Target: Stress-response A/B barrel domain-containing protein, from bacteria.

Target sequence (possibly a single domain): MSIRHIVLWKLAADDADTRALHAEQIADKLLALREVVTEIDHIEVGRNVVNPQSNWDVALVSEFADAAALERYQVHPAHQEVAAFVRSVVAERSCVDYPF

Starting minibinder sequence: SEEEKMQELRELAIESAKKDDLEYAIAYLFMLADYLPMSQKVFRKFYPLAMSIKNRDTELARKLYEELKDKIDPFMAETFLEVIEIVEENKKKQ

Folding the sequences together gives this model.
Amino acid sequence: MSIRHIVLWKLAADDADTRALHAEQIADKLLALREVVTEIDHIEVGRNVVNPQSNWDVALVSEFADAAALERYQVHPAHQEVAAFVRSVVAERSCVDYPF
Amino acid sequence: SEEEKMQELRELAIESAKKDDLEYAIAYLFMLADYLPMSQKVFRKFYPLAMSIKNRDTELARKLYEELKDKIDPFMAETFLEVIEIVEENKKKQ
């Protein structure tokens, strides 16, 4: 059963220029994982453009062949480095994994 | 057990560092950090420390380690220091 992995983040910085930089870095680093993590069947990263006072800032939408593939992605060293960077610049994280 | 997984991650980080495989060494350190309480404020300092190790900038790593060591779990601090020392030793053999 294929798994869709969706993550939302709220950026930690208050400064508009810093928030834009961090959002770009998150997107670039996550999308680069496509090149090295073969388990990724689909990956896209989006930045919020409406209702900035209430909406979260960045979204990951990704797809894996099954739960085991998602697990291998999560423990992959390239992903761990990106995840650590993201954790260093975000205030909050939410995640949903569901079959499709 | 959780303690067994933490010990395994420590050993993998050290083994990777001895092989000079620093991408894996820091990956195992990040995985170990997931088992230990760490505020986001502290983690913001933890990330540059790990990256300095990956870049073999052991002088920066030592500086950042001294700022952080008393703010993280002793098991994590000890593991970081061992990895830094291994990387320093690796550099002397170059």

All structures and binding effects described here were computed rather than measured.

## Candidate 1: Q40->L

The starting design served as the first template. Its Q40, on helix 3, hydrogen-bonded to the backbone of V90 in a target loop. As a result of Q40->L, predicted affinity was essentially neither gained nor lost, and the template was kept. Leucine only grazed target R87 and V90, while binder R44 picked up a hydrogen bond to the backbone of target S88, which may have offset the lost one.

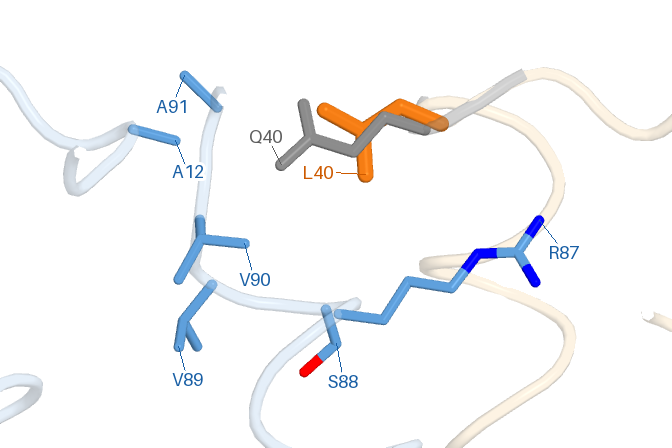
Q40->L near target R87, S88 and V90, with the old side chain in gray, the new one in orange and target residues in blue. In every panel, a dashed line is a polar contact in that particular model; the text follows the consensus of the predictions, so the two can differ.

## Candidate 2: R44->Q

Binder R44, on helix 3, rested against target S88. Where R44->Q was made, modelled affinity climbed, and this candidate became the template. Glutamine made only marginal contact with S88, so its own contacts did not explain the gain. Removing a positive charge in the vicinity of target R87 may have helped.

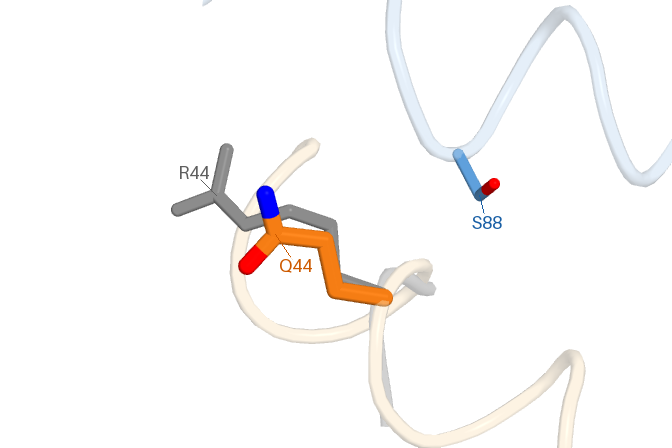
R44->Q beside target S88.

## Candidate 3: F43->D

The ring of binder F43, on helix 3, lay against target A84, R87 and S88. Following F43->D, the target was predicted to be bound far more weakly than by the template. No reliable binding arrangement emerged. A short, charged aspartate probably could not replace a broad nonpolar ring against the target helix.

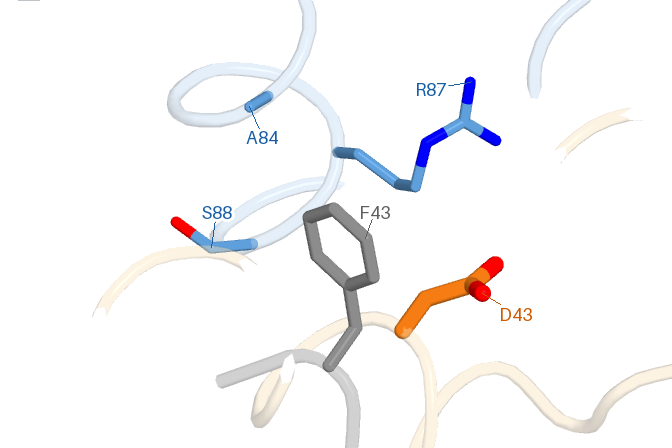
F43->D with target A84, R87 and S88.

## Candidate 4: Q40->N

In the template carrying Q44, binder Q40 hydrogen-bonded to the backbone of target S88. In the presence of Q40->N, computed binding appeared diminished. Asparagine, one carbon shorter, merely brushed target V90 and A91. It probably fell short of the backbone partner and offered little nonpolar surface in exchange.

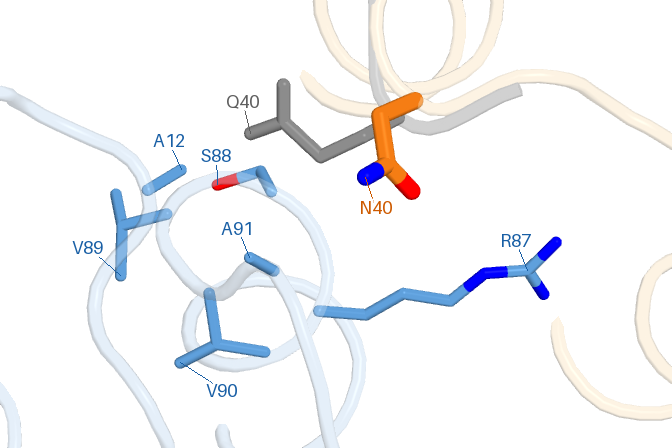
Q40->N near target S88, V90 and A91.

## Candidate 5: M31->N

Binder M31, on helix 2, packed against target V75 and Q80. The predicted verdict on M31->N was an impaired binder. The candidate could not be placed on the target with confidence. Methionine's long, nonpolar side chain likely reached V75 in a way that a short amide could not.

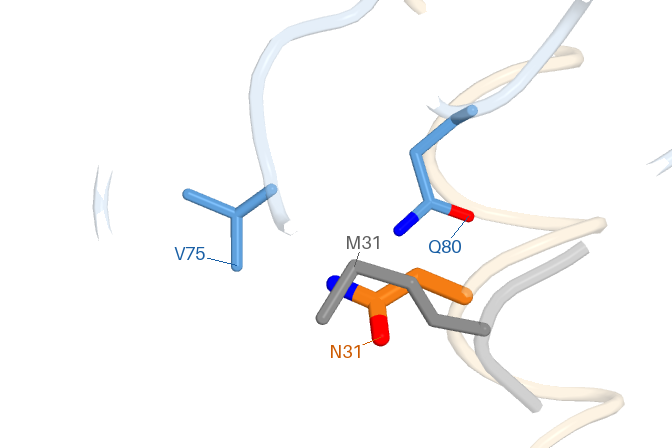
M31->N with target V75 and Q80.

## Candidate 6: A33->M

Binder A33, on helix 2, lay just within reach of target R87. As a result of A33->M, affinity was lost in the prediction. The modelled complex was too uncertain to show contacts. The larger side chain may have crowded the area where neighbouring binder D34 formed a salt bridge with R87.

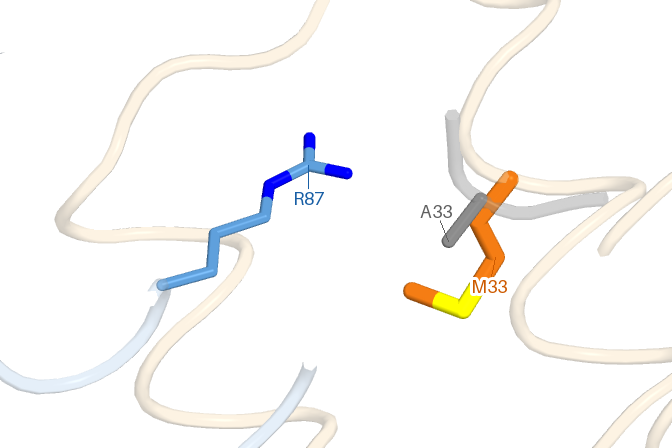
A33->M beside target R87.

## Candidate 7: P74->E

Binder P74, on helix 5, had no consistent contact with the target. Where P74->E was made, predicted affinity was roughly preserved, and the template stayed as it was. Glutamate also found no steady partner on the target, which may be why such a different side chain was tolerated.

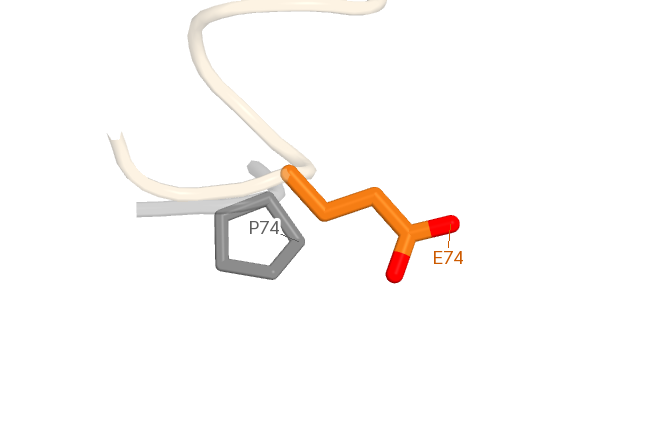
P74->E, with no target residue near enough to be drawn.

## Candidate 8: F43->Q

This replacement put a neutral amide where binder F43 covered target A84, R87 and S88. Following F43->Q, the target was expected to be bound less well than by the template. The binding geometry was unresolved. The penalty was smaller than with aspartate, perhaps because glutamine is longer and uncharged, but it still seemed a poor substitute for the ring.

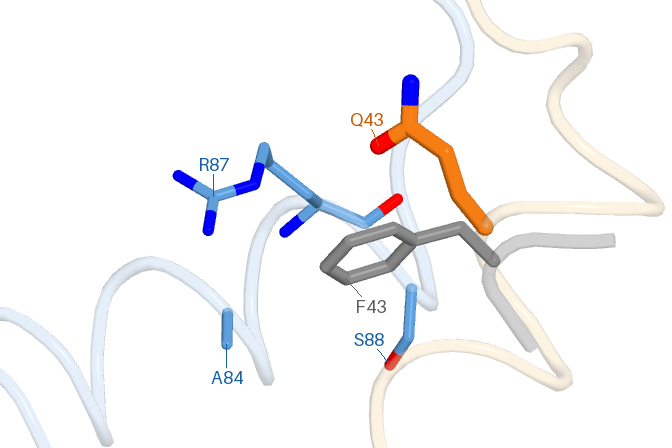
F43->Q with target A84, R87 and S88.

## Candidate 9: F30->Y and Q40->V

Binder F30, on helix 2, sat against target Q80, E81 and A84, while binder Q40 hydrogen-bonded to the backbone of target S88. In the presence of F30->Y and Q40->V, modelled binding appeared greatly diminished. No dependable complex was obtained. Tyrosine added a hydroxyl and valine removed a hydrogen-bonding amide, but this candidate alone could not separate their effects.

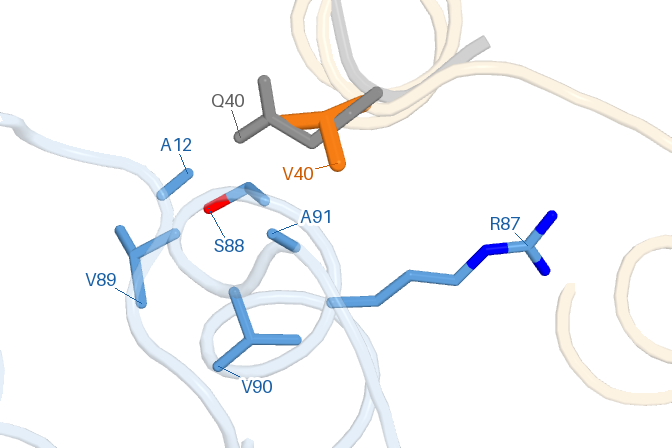
Q40->V near target R87, S88 and V90.

## Candidate 10: F30->Y

Here only binder F30, the ring against target Q80, E81 and A84, was replaced. The computed verdict on F30->Y was a severely impaired binder. Its placement was again uncertain, so this replacement sufficed for a large loss without Q40->V. The site probably lacked either room or a hydrogen-bond partner for the hydroxyl.

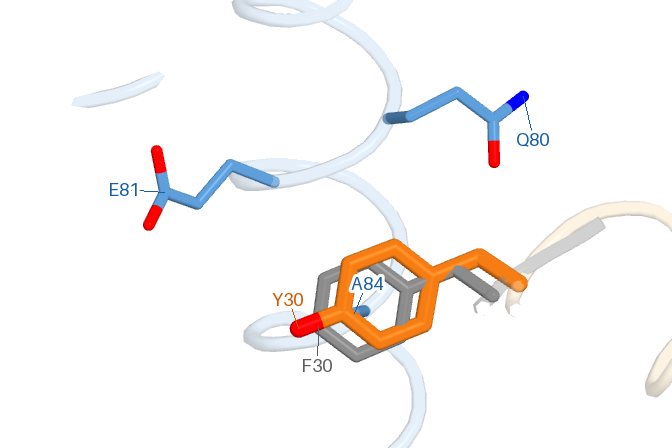
F30->Y with target Q80, E81 and A84.

## Candidate 11: Q40->L and Y47->F

On binder helix 3, Q40 hydrogen-bonded to the backbone of target S88, and Y47 contacted target A84, F85 and S88. As a result of Q40->L and Y47->F, predicted affinity was gained, and both joined Q44 in the template.

L40 packed against S88, and F47 retained the contacts with A84 and F85. Binder Q44 now leaned on S88 and hydrogen-bonded to its backbone, apparently taking over from Q40. Phenylalanine plausibly suited the nonpolar patch at A84 and F85. Neither replacement could be credited separately, since Q40->L had been tried alone only while binder R44 was present.

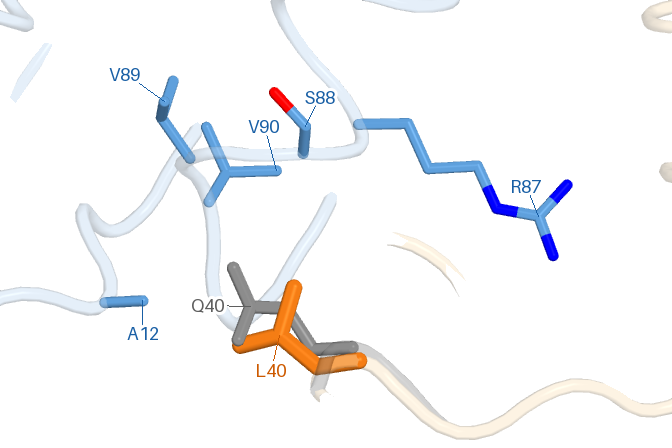
Q40->L near target R87, S88 and V89.

## Candidate 12: A33->K and F47->L

Binder A33 skimmed target R87, and binder F47 lay on target A84 and F85. Where A33->K and F47->L were made, modelled affinity fell steeply. No contacts could be assigned reliably. Lysine may have repelled R87, and leucine may have covered the nonpolar patch less fully than a ring, but the share of each was unknown.

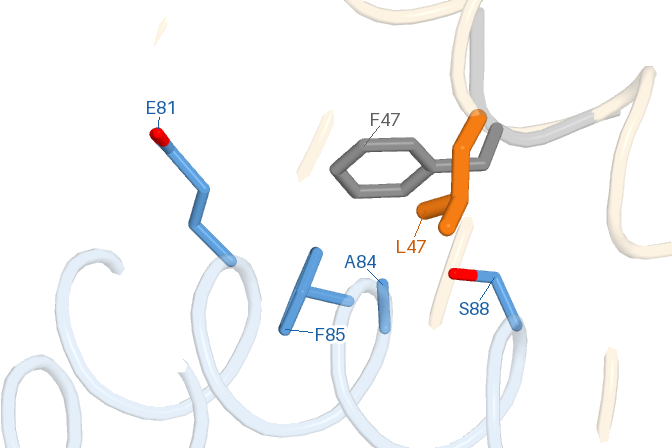
F47->L, laid onto the template's pose, with target E81, A84, F85 and S88.

## Candidate 13: F43->A

This replacement trimmed binder F43, which spanned target A84, R87 and S88, to a methyl group. Following F43->A, the target was predicted to be bound much more poorly than by the template. The candidate had no convincing position on the target. Since alanine added neither charge nor polarity, the missing ring surface was the likely cause.

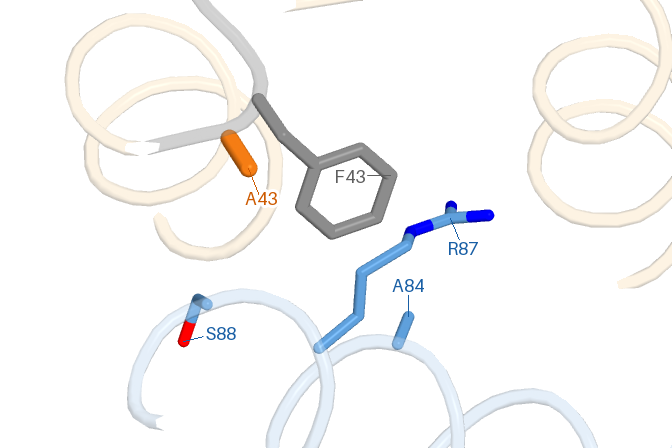
F43->A with target A84, R87 and S88.

## Candidate 14: A27->H

Binder A27, on helix 2, was tucked against target P77 and Q80. In the presence of A27->H, computed binding appeared sharply reduced. The prediction gave no trustworthy arrangement of the two chains. Alanine probably allowed the helices to approach closely, leaving no space for an imidazole ring.

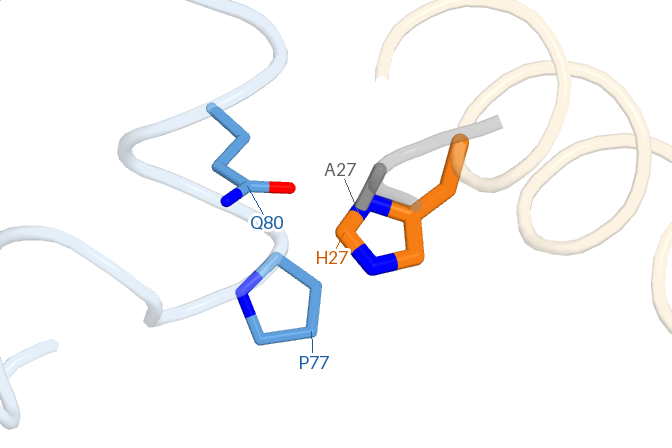
A27->H with target P77 and Q80.

## Candidate 15: F80->L

Binder F80, on helix 5, made no lasting contact with the target. The predicted verdict on F80->L was a greatly improved binder, and it became the template. Leucine had no steady target contact either, so the interface contacts did not explain the result. One possibility was that it changed the packing among the binder's own helices.

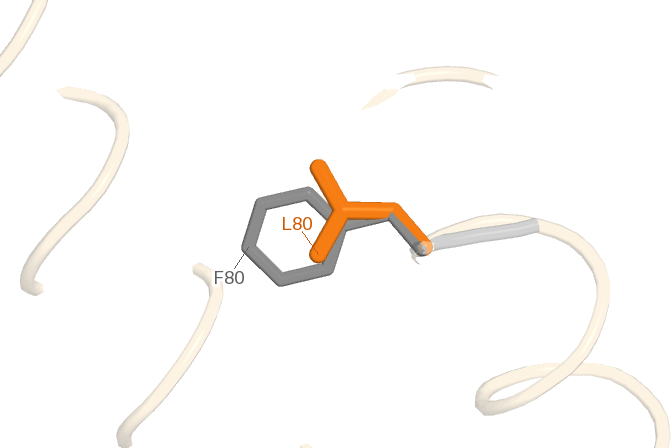
Binder F80->L, with no target residue close enough to be shown.

## Candidate 16: I26->K and F47->M

Binder I26, on helix 2, lightly touched target E81, while binder F47 covered target A84 and F85. As a result of I26->K and F47->M, much of the predicted affinity was lost. The complex was poorly defined, leaving no evidence that lysine paired with E81. The new charge may have disturbed binder packing, or flexible methionine may have replaced the ring poorly; neither was tested alone.

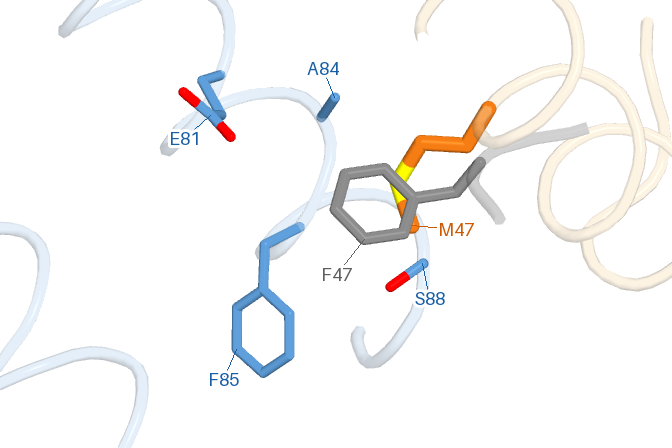
F47->M with target E81, A84, F85 and S88.

## Candidate 17: M31->I and L40->E

Binder M31 reached target V75 and Q80, and binder L40 rested on target S88. Where M31->I and L40->E were made, computed affinity dropped far below the template's. I31 kept the contact with Q80 but lost V75, and E40 had no stable target contact. Thinner packing at both sites was a plausible cause, though the loss could not be assigned to either replacement.

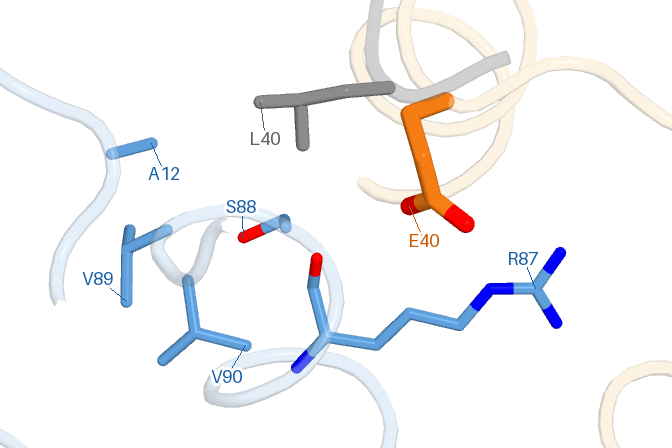
L40->E near target R87, S88 and V90.

## Candidate 18: F43->Y

This replacement added a hydroxyl to binder F43, the ring against target A84, R87 and S88. Following F43->Y, the target was expected to be bound about as well as by the template, which was retained. Tyrosine kept the same partners. Together with the losses for aspartate, glutamine and alanine, this suggested that the aromatic ring was what mattered here.

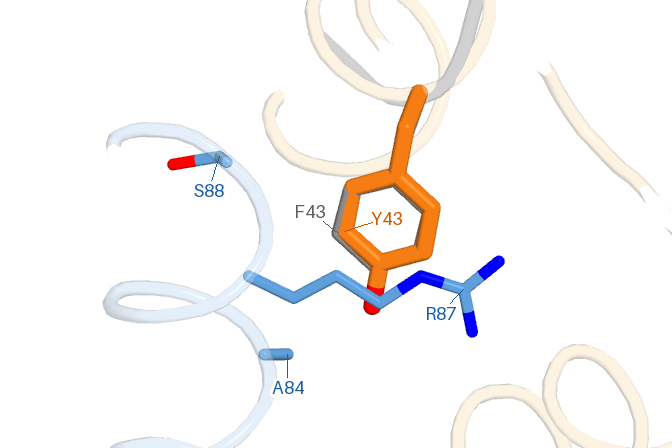
F43->Y with target A84, R87 and S88.

## Candidate 19: L40->F

Binder L40 lay against target S88. In the presence of L40->F, modelled binding appeared weakened. Phenylalanine touched target A12 and V89 as well as S88. However, binder Q44 lost both its packing and its backbone hydrogen bond with target S88, and binder F30 lost contact with target Q80. The bulkier ring may have shifted the binder, costing more elsewhere than it added locally.

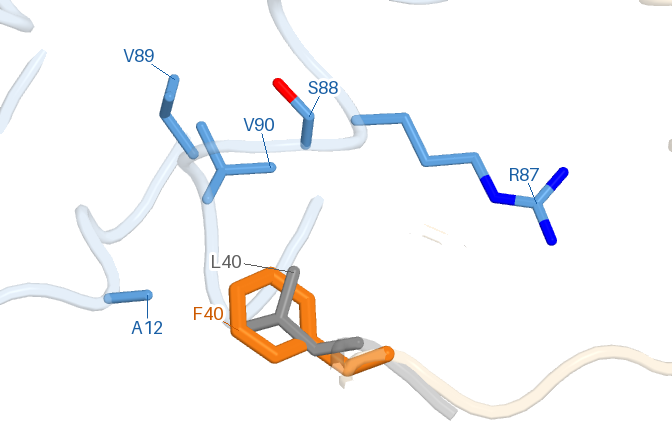
L40->F near target A12, S88 and V89.

## The final template and the target's preferences

The best design overall was candidate 15, which carried Q40->L, R44->Q, Y47->F and F80->L. It was predicted to bind far better than the starting design, and its interface was modelled with confidence.

Final sequence: SEEEKMQELRELAIESAKKDDLEYAIAYLFMLADYLPMSLKVFQKFFPLAMSIKNRDTELARKLYEELKDKIDPFMAETLLEVIEIVEENKKKQ

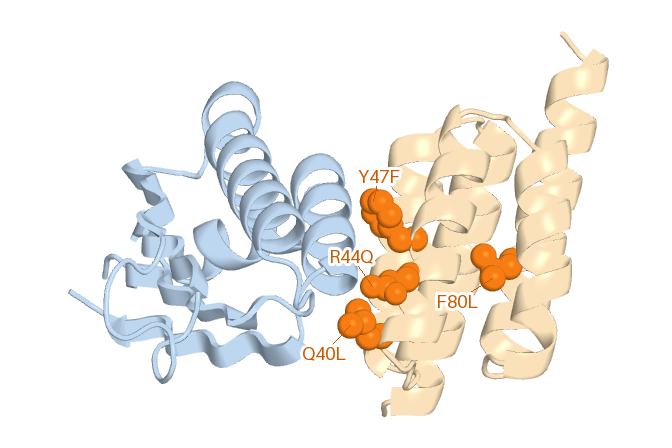
The whole final complex, with the target in pale blue, the binder in pale orange and side chains that differ from the start as orange spheres.

The predictions favored a binder that laid helices 2 and 3 against the target's helical surface from V75 to S88. On binder helix 2, they favored a small alanine at 27 against target P77 and Q80, phenylalanine at 30 against target Q80, E81 and A84, and a long, nonpolar methionine at 31 reaching target V75. On helix 3, they favored phenylalanine or tyrosine at 43, along with the combination of leucine at 40 and glutamine at 44 on target S88 and phenylalanine at 47 on target A84 and F85. Away from the interface, leucine was preferred to phenylalanine at binder position 80.

Binder Y24 and M51 added packing against target P77 and E81, respectively, and salt bridges joined binder D34 to target R87 and binder K54 to target E81. These positions were never varied, so their importance remained untested.

The predictions disfavored removing the binder's ring at 43, adding a hydroxyl at 30, putting bulky side chains at 27 or 33, and using asparagine at 31 or 40 or phenylalanine at 40. Nonaromatic residues at 47 and new charges at 26, 33 or 40 also fared badly, but only in paired replacements, so the case against each was less certain.